The target is peptide deformylase from an unclassified Chloroflexota bacterium, an enzyme that removes the formyl group from newly made proteins.

Target sequence: MAVLTIRTAPDPVLRRKTNRVTKIDTSIKKLIDDMIETMYAAKGVGLAANQVGVSLRLLVMGIPDDEQEGVVNEHIVINPEFVKMGEEATVEEGCLSIPGYRGTLKRAQWVKVKGLDREGKAVRYKAEGLMAQAFQHEIDHLDGILYIDRMKEQGTLETLTELKEGEPVEVAAAV

The site is built mostly from loops. It includes the target's Thr8 to Pro10, nearby Arg15, the loop from Ser97 to Tyr101, and a partly helical stretch from Ile148 to Glu162.

The starting design is a 65-residue minibinder: SAKLVRQKVMILRDLYLKDPDEKMKKYMEKEKKKLKKLAKKNPEYKKALETLEEAIEEGERIRAQ

Backbone model:
Amino acid sequence: MAVLTIRTAPDPVLRRKTNRVTKIDTSIKKLIDDMIETMYAAKGVGLAANQVGVSLRLLVMGIPDDEQEGVVNEHIVINPEFVKMGEEATVEEGCLSIPGYRGTLKRAQWVKVKGLDREGKAVRYKAEGLMAQAFQHEIDHLDGILYIDRMKEQGTLETLTELKEGEPVEVAAAV
Amino acid sequence: SAKLVRQKVMILRDLYLKDPDEKMKKYMEKEKKKLKKLAKKNPEYKKALETLEEAIEEGERIRAQ
Repeated sequence: MAVLTIRTAPDPVLRRKTNRVTKIDTSIKKLIDDMIETMYAAKGVGLAANQVGVSLRLLVMGIPDDEQEGVVNEHIVINPEFVKMGEEATVEEGCLSIPGYRGTLKRAQWVKVKGLDREGKAVRYKAEGLMAQAFQHEIDHLDGILYIDRMKEQGTLETLTELKEGEPVEVAAAV
Repeated sequence: SAKLVRQKVMILRDLYLKDPDEKMKKYMEKEKKKLKKLAKKNPEYKKALETLEEAIEEGERIRAQ
């Protein structure tokens, strides 16, 4: 496993709509493993493939378990798409591709997502809270959308603030 | 830091030029005022200021079409 270079805005790869994965071979499985390692090294809860320079429709997430302290649940979704979502609330986000900043925006509080797992089998997710937020954040990346874009759409750009040295970069619950 | 501010300015430029509107212009004008003060004290901010100024002008040309 290798830690990959995280691309930062305004790198053009972050603005391309990603290509669907059509074959899940050893190169895709290696990419998944490297993305998970990269996500943990960067202390992120999610990572999209285009954030590491690969324009493929693939995301990984590491979501802390609600009941088991110190446990992180890993999720891999290839060719993800939303089925349904609802119940907006204000949340706080940062992004590994926009280091040193955070801002607030509205996200759906639950989502239903479908896609393929690492082995190419159909998977479906019913996600709430942090995981729902992460799904929306990562799928936006795969569509070339940054959370700052959503802030502009929603009129919350003035909440964009520079992180102080040593502050964690986290996706946070509703404010 | 000047590096983080330049990154922010580049993102704001992309957003504004893609879809220029008055609300975004007012936000960018507020950011320009802050950046002018920074650039007076620290020349490292000058490039970011120039980029922001150029973005506002270009966006206004797009809106005038």

It meets the target with its first two helices and the loop between them. Each design is made from the best one so far, called the parent, and compared with it. Nothing here has been assayed: the structures and all effects on binding are a model's predictions.

Q: What does Tyr27Asn do in the binder's second helix?

A: Predicted affinity is lower, so the parent stays. Tyr27 lies against the target's Leu157 and Glu158, whereas Asn27 only grazes Leu157, and some first-helix contacts also disappear. A short polar amide is probably a poor cover for the target's nonpolar leucine.

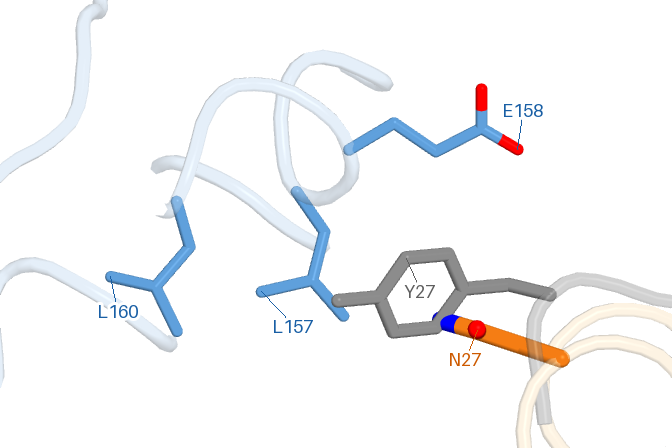
Tyr27Asn near the target's Leu157, Glu158 and Leu160, with the old side chain in gray, the new one in orange and target residues in blue. Only one of the repeated predictions is pictured each time, with dashes for its possible hydrogen bonds; the text counts only contacts that most of the models share.

Q: How does Lys8Tyr, in the first helix, compare?

A: It performs about as well as the parent in silico and is not kept. The ring rests against the target's Tyr101 and Leu160, just as the lysine does, which suggests that a positive charge is not essential here.

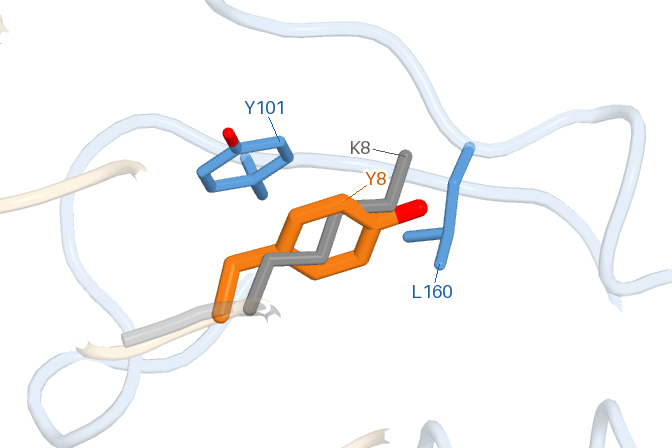
Lys8Tyr beside the target's Tyr101 and Leu160.

Q: What happens with Leu4Phe/Tyr27Arg, one mutation in each interface helix?

A: This design is expected to be a much weaker binder. In the parent, Leu4 nestles against the target's Gly100, Tyr101 and Glu162, while Tyr27 covers target Leu157 and Glu158. The variant cannot be placed reliably on the target. Extra bulk at position 4 or a charge at 27 could be responsible.

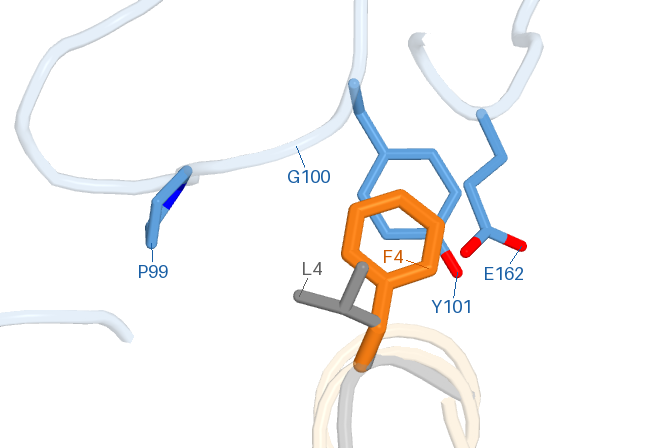
Leu4Phe laid onto the parent's pose, near the target's Pro99, Gly100, Tyr101 and Glu162.

Q: What is the effect of Ala2Val/Tyr27Leu?

A: Predicted affinity is about the same, and the parent stays. Binder position 2 makes no lasting contact with either side chain. Leu27 preserves the tyrosine's contacts with the target's Leu157 and Glu158, so nonpolar surface there seems sufficient without an aromatic ring.

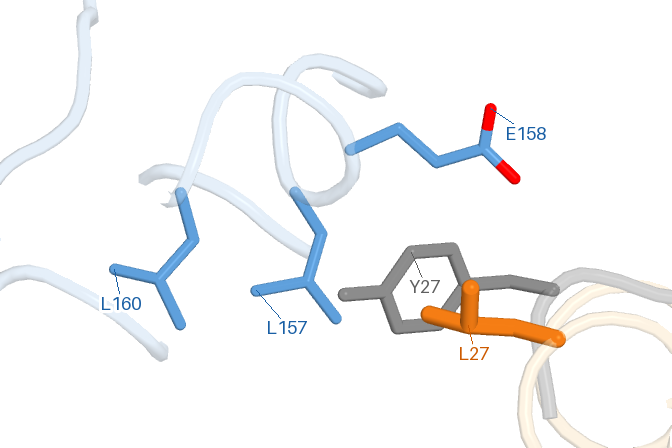
Tyr27Leu with the target's Leu157, Glu158 and Leu160.

Q: How does Ile11Leu fare in the first helix?

A: It roughly matches the parent in silico and is not carried forward. Both isomers touch the target's Ala9, Ile98 and Ile148, a nonpolar patch that appears to accept either shape. Elsewhere, binder Leu15 reaches target Leu157, while binder Gln7 loses its hydrogen bond to target Ala9.

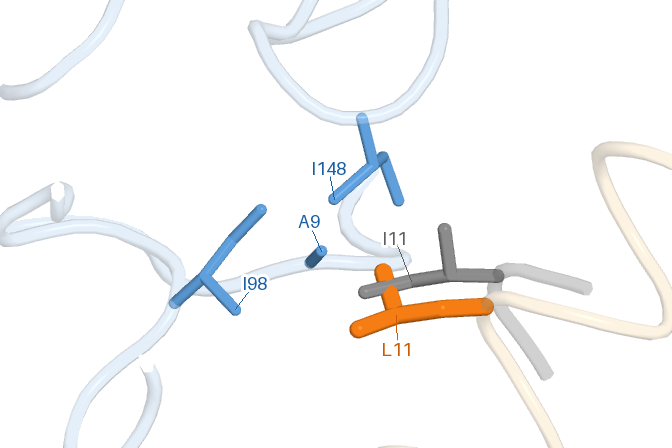
Ile11Leu among the target's Ala9, Ile98 and Ile148.

Q: What does Leu4Val/Lys30Ala do?

A: Predicted affinity is much lower. Val4 still touches the target's Tyr101 and Glu162, but lacks leucine's contact with Gly100 and its backbone hydrogen bond to Tyr101. In the second helix, Ala30 gives up the salt bridge to target Glu158. Either loss could matter, and this design cannot separate them.

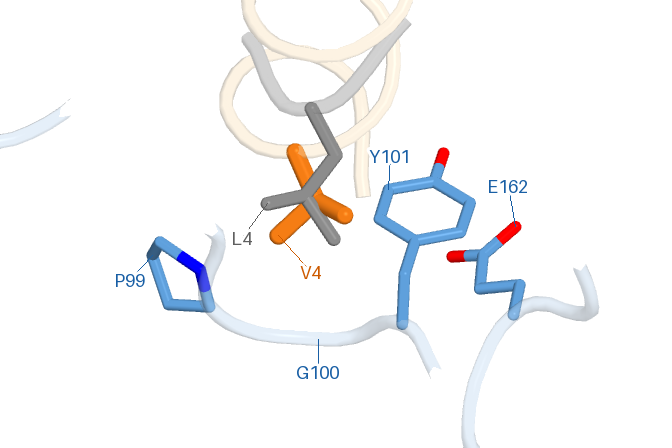
Leu4Val next to the target's Pro99, Gly100, Tyr101 and Glu162.

Q: What about Met24Trp, in the second helix?

A: It underperforms in silico by a wide margin. Both side chains contact the target's Lys152 and Leu157. Binder Leu15 loses touch with target Asp149, while binder Asp14 reaches target Pro10. These small shifts hardly explain the drop, though a rigid, bulky indole may fit less well than flexible methionine.

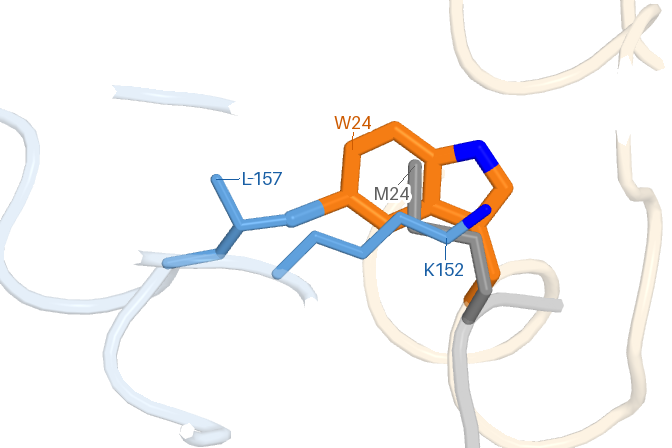
Met24Trp beside the target's Lys152 and Leu157.

Q: What happens with Gln7Tyr, in the first helix?

A: The design is expected to be a stronger binder and becomes the parent. Tyr7 keeps glutamine's hydrogen bond to the backbone of target Ala9, adds one to the backbone of target Ser97, and settles against the target's Ile98, Pro99 and Tyr101. Binder Ile11 loses its own contact with Ile98. The gain probably comes from covering this loop with a ring while preserving a polar anchor.

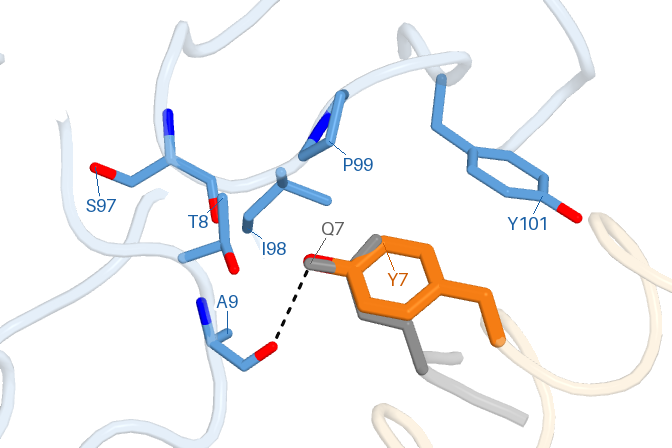
Gln7Tyr with the target's Ala9, Ser97, Ile98, Pro99 and Tyr101.

Q: How does the new parent respond to Ile11Asp?

A: Predicted affinity is far lower. Ile11 sits against the target's Ile148, but with Asp11 the model finds no dependable arrangement of the complex. Burying a carboxylate on a nonpolar patch, away from water, is the likely cost.

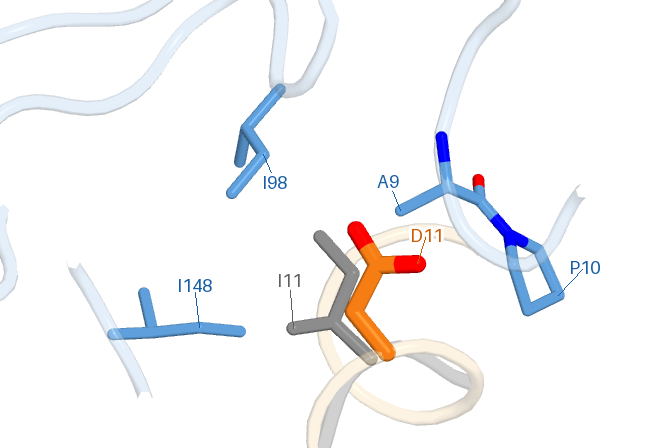
Ile11Asp laid onto the parent's pose, near the target's Ala9, Pro10, Ile98 and Ile148.

Q: What does Met24Trp do with Tyr7 in place?

A: Again the design is expected to be a much weaker binder. Trp24 keeps methionine's partners, the target's Lys152 and Leu157. However, binder Tyr7 parts from target Tyr101, binder Leu15 parts from target Asp149, and binder Asp14 loses a salt bridge to target Arg15. The large ring may nudge the first helix out of place.

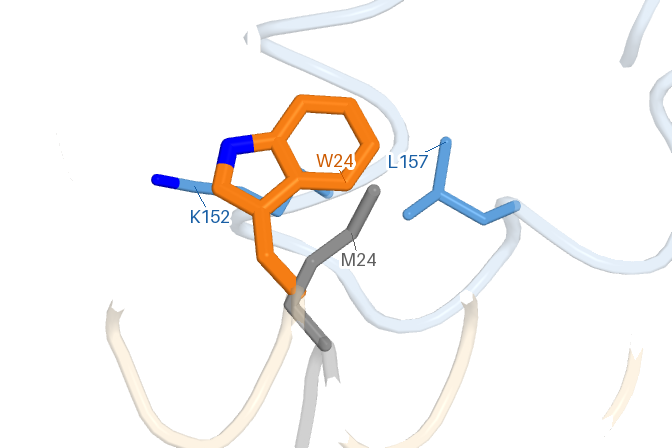
Met24Trp in the Tyr7 parent, with the target's Lys152 and Leu157.

Q: What is the effect of Lys8Glu?

A: It greatly underperforms the parent in silico. Glu8 retains the contact with target Tyr101 and even adds a hydrogen bond to it, so the contacts do not explain the result. Since uncharged tyrosine is tolerated here, the negative charge may be at fault, perhaps through repulsion from acidic target residues such as Glu162.

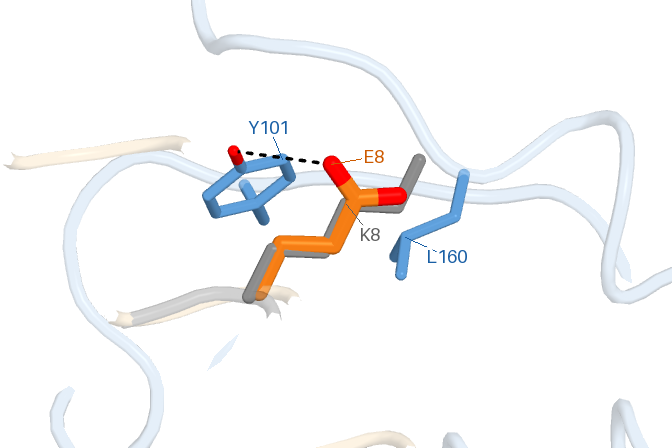
Lys8Glu near the target's Tyr101 and Leu160.

Q: What does Ile11Leu do with Tyr7 in place?

A: Predicted affinity is higher, and this design becomes the parent. Leu11 touches target Ile148 as isoleucine does, and binder Leu15 gains a backbone hydrogen bond to target Lys152. The same mutation is neutral in the starting design. The contacts say little about why, but Tyr7, a helical turn away, may reshape the space to suit leucine.

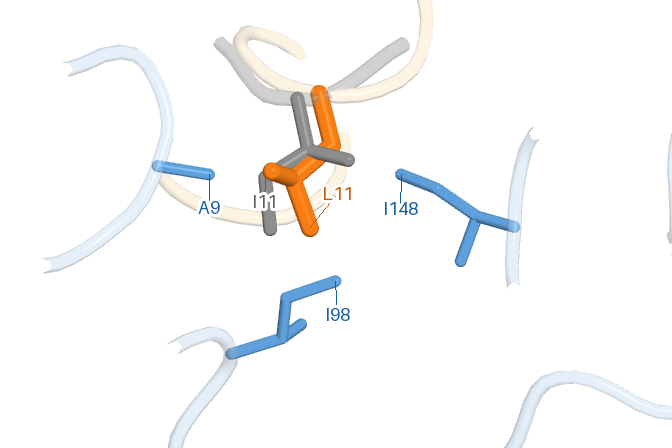
Ile11Leu in the Tyr7 parent, with the target's Ala9, Ile98 and Ile148.

Q: How does Asn42Asp, in a binder loop, compare?

A: Predicted affinity is essentially unchanged, and the mutation is not kept. Neither residue has a persistent contact with the target, which is probably why the added charge matters so little.

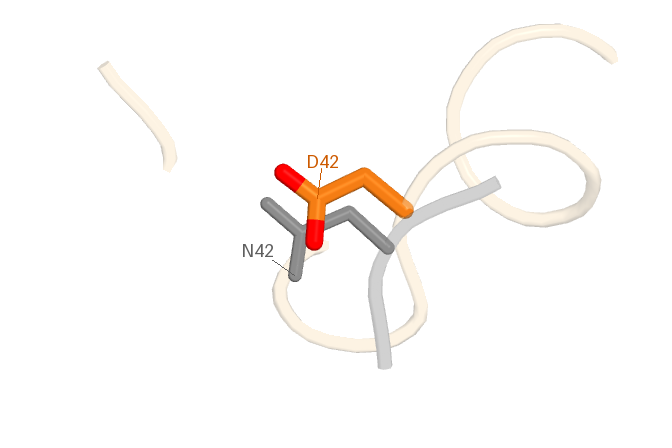
Asn42Asp, with no target residue close enough to be drawn.

Q: What happens with Met24Thr/Tyr27Val?

A: The design outperforms the parent in silico and replaces it. Thr24 still meets the target's Lys152 and Leu157. Val27 still meets target Leu157 and Glu158, though without tyrosine's hydrogen bond to the Leu157 backbone. Binder Lys8 gains a hydrogen bond to the backbone of target Leu160, and binder Leu12 reaches Leu157, while binder Lys30 loses its salt bridge to Glu158. Smaller side chains on the second helix may let the first sit closer, but neither mutation can be credited alone.

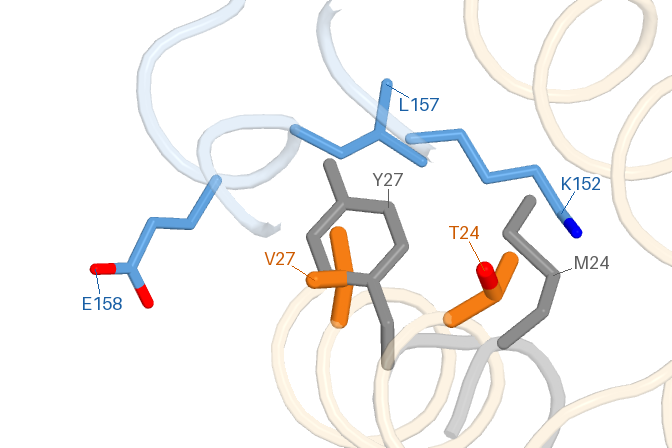
Met24Thr/Tyr27Val beside the target's Lys152, Leu157 and Glu158.

Q: What about Asp21Met, in the loop between the interface helices?

A: This design is expected to be a weaker binder. Asp21 forms a salt bridge with the target's Lys152, whereas Met21 merely leans on that lysine, and binder Thr24 loses contact with it. Charge pairing seems worth more here than nonpolar contact.

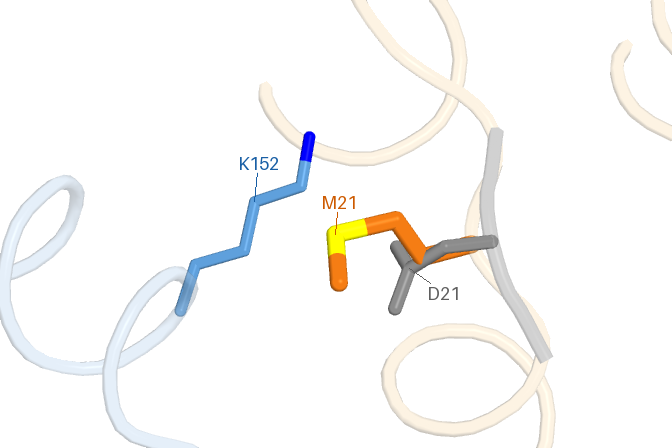
Asp21Met next to the target's Lys152.

Q: How does Tyr7His/Leu15Met fare?

A: Its predicted affinity is much lower. His7 keeps the hydrogen bond to the backbone of target Ala9 but no longer covers the target's Ile98, Pro99 and Tyr101. Met15 holds on to the target's Ile148, Lys152 and Leu157, adding a backbone hydrogen bond to Lys152 but losing Asp149. The uncovered loop is a plausible cause, although Met15 may contribute.

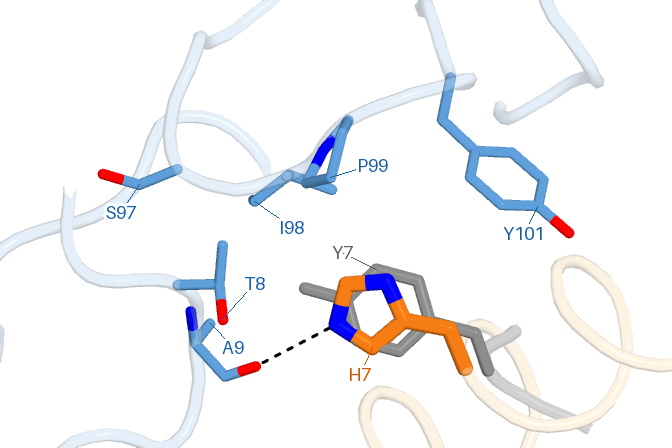
Tyr7His with the target's Ala9, Ile98, Pro99 and Tyr101.

Q: What does Tyr7Trp/Lys8Gln do?

A: It underperforms heavily in silico. In the parent, these positions together engage the target's Ala9, Ile98, Pro99, Tyr101 and Leu160. The variant's placement is too uncertain to read new contacts from. Tryptophan may be too large for tyrosine's niche, but Gln8 is not tested alone.

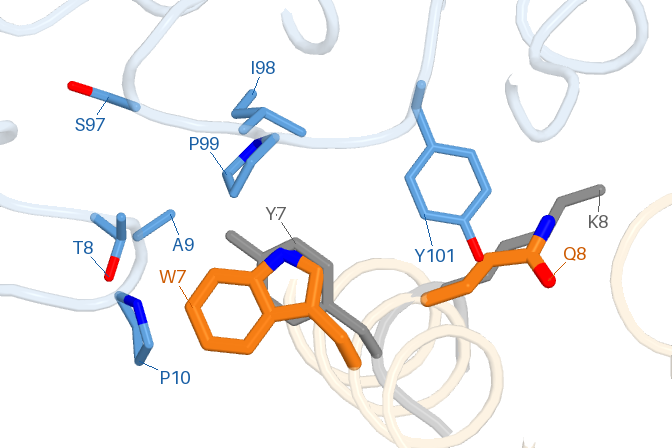
Tyr7Trp/Lys8Gln near the target's Ala9, Pro10, Ile98, Pro99 and Tyr101.

Q: What is the effect of Lys23Ser, in the second helix?

A: The design is expected to bind about as well as the parent, which stays. Lys23 only skims the target's Gly155, and Ser23 only brushes its Lys152, suggesting a peripheral position. Binder Asp19 loses its salt bridge to Lys152 without an evident penalty.

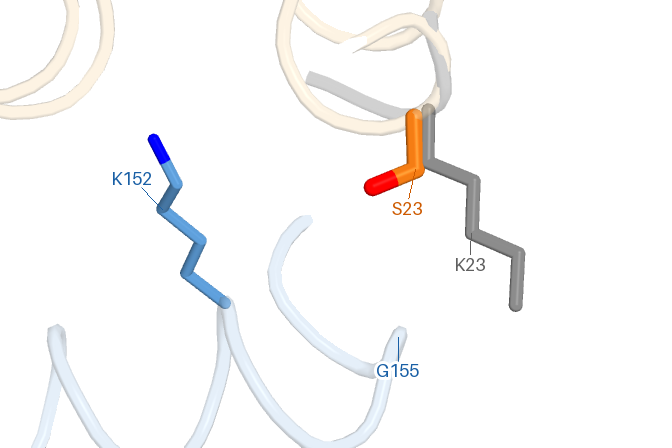
Lys23Ser with the target's Lys152 and Gly155.

Q: How does Tyr7His/Leu15Phe compare?

A: Predicted affinity is far lower, and the parent stays. No trustworthy model of the complex emerges. Histidine may again leave the target's loop uncovered, and phenylalanine may crowd the spot where Leu15 fits among the target's Ile148, Asp149, Lys152 and Leu157. Both mutations of Leu15 come with His7, so their own effects are unknown.

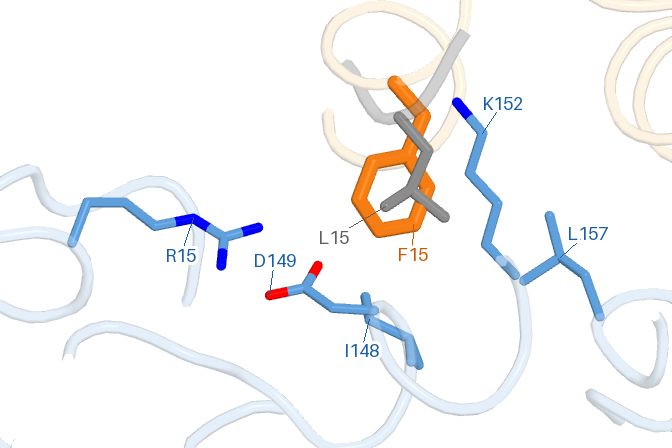
Leu15Phe laid onto the parent's pose, near the target's Arg15, Ile148, Asp149, Lys152 and Leu157.

The best design overall carries Gln7Tyr/Ile11Leu/Met24Thr/Tyr27Val. It is expected to be a much stronger binder than the starting design, and its interface is modelled with confidence.

Final sequence: SAKLVRYKVMLLRDLYLKDPDEKTKKVMEKEKKKLKKLAKKNPEYKKALETLEEAIEEGERIRAQ

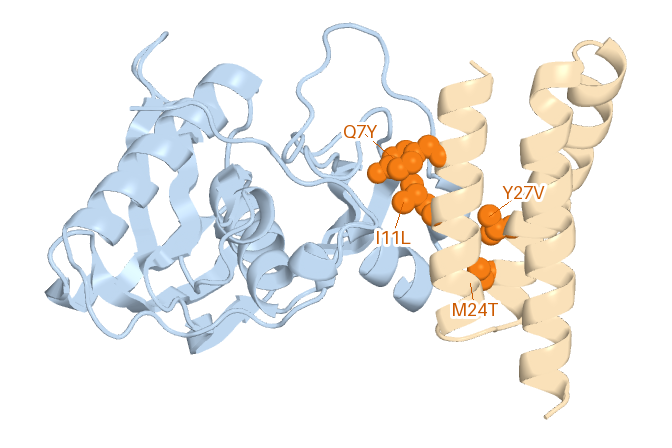
The whole final complex, with the target in pale blue, the binder in pale orange and the side chains that differ from the start as orange spheres.

Against this target, the predictions favor a first helix with a largely nonpolar face. Binder position 7 does best with tyrosine, which hydrogen bonds to the backbone of target Ala9 while covering the target's Ile98, Pro99 and Tyr101. Position 11 suits an aliphatic side chain against target Ile148, preferably leucine once Tyr7 is present. The binder's Leu4, Leu12 and Leu15 extend this face, and position 8 accepts lysine or, in the starting design, tyrosine.

In the binder's connecting loop, the predictions favor an acidic residue at position 21 to pair with target Lys152. On the second helix they favor compact side chains around target Leu157, with Thr24 and Val27 together the best combination tried.

The mutations to avoid are those that put a negative charge at binder position 8 or 11, tryptophan at 24, asparagine at 27 or methionine at 21. Replacing Leu4, Tyr7 or Leu15 also goes with much lower predicted affinity, although that evidence comes only from paired mutations.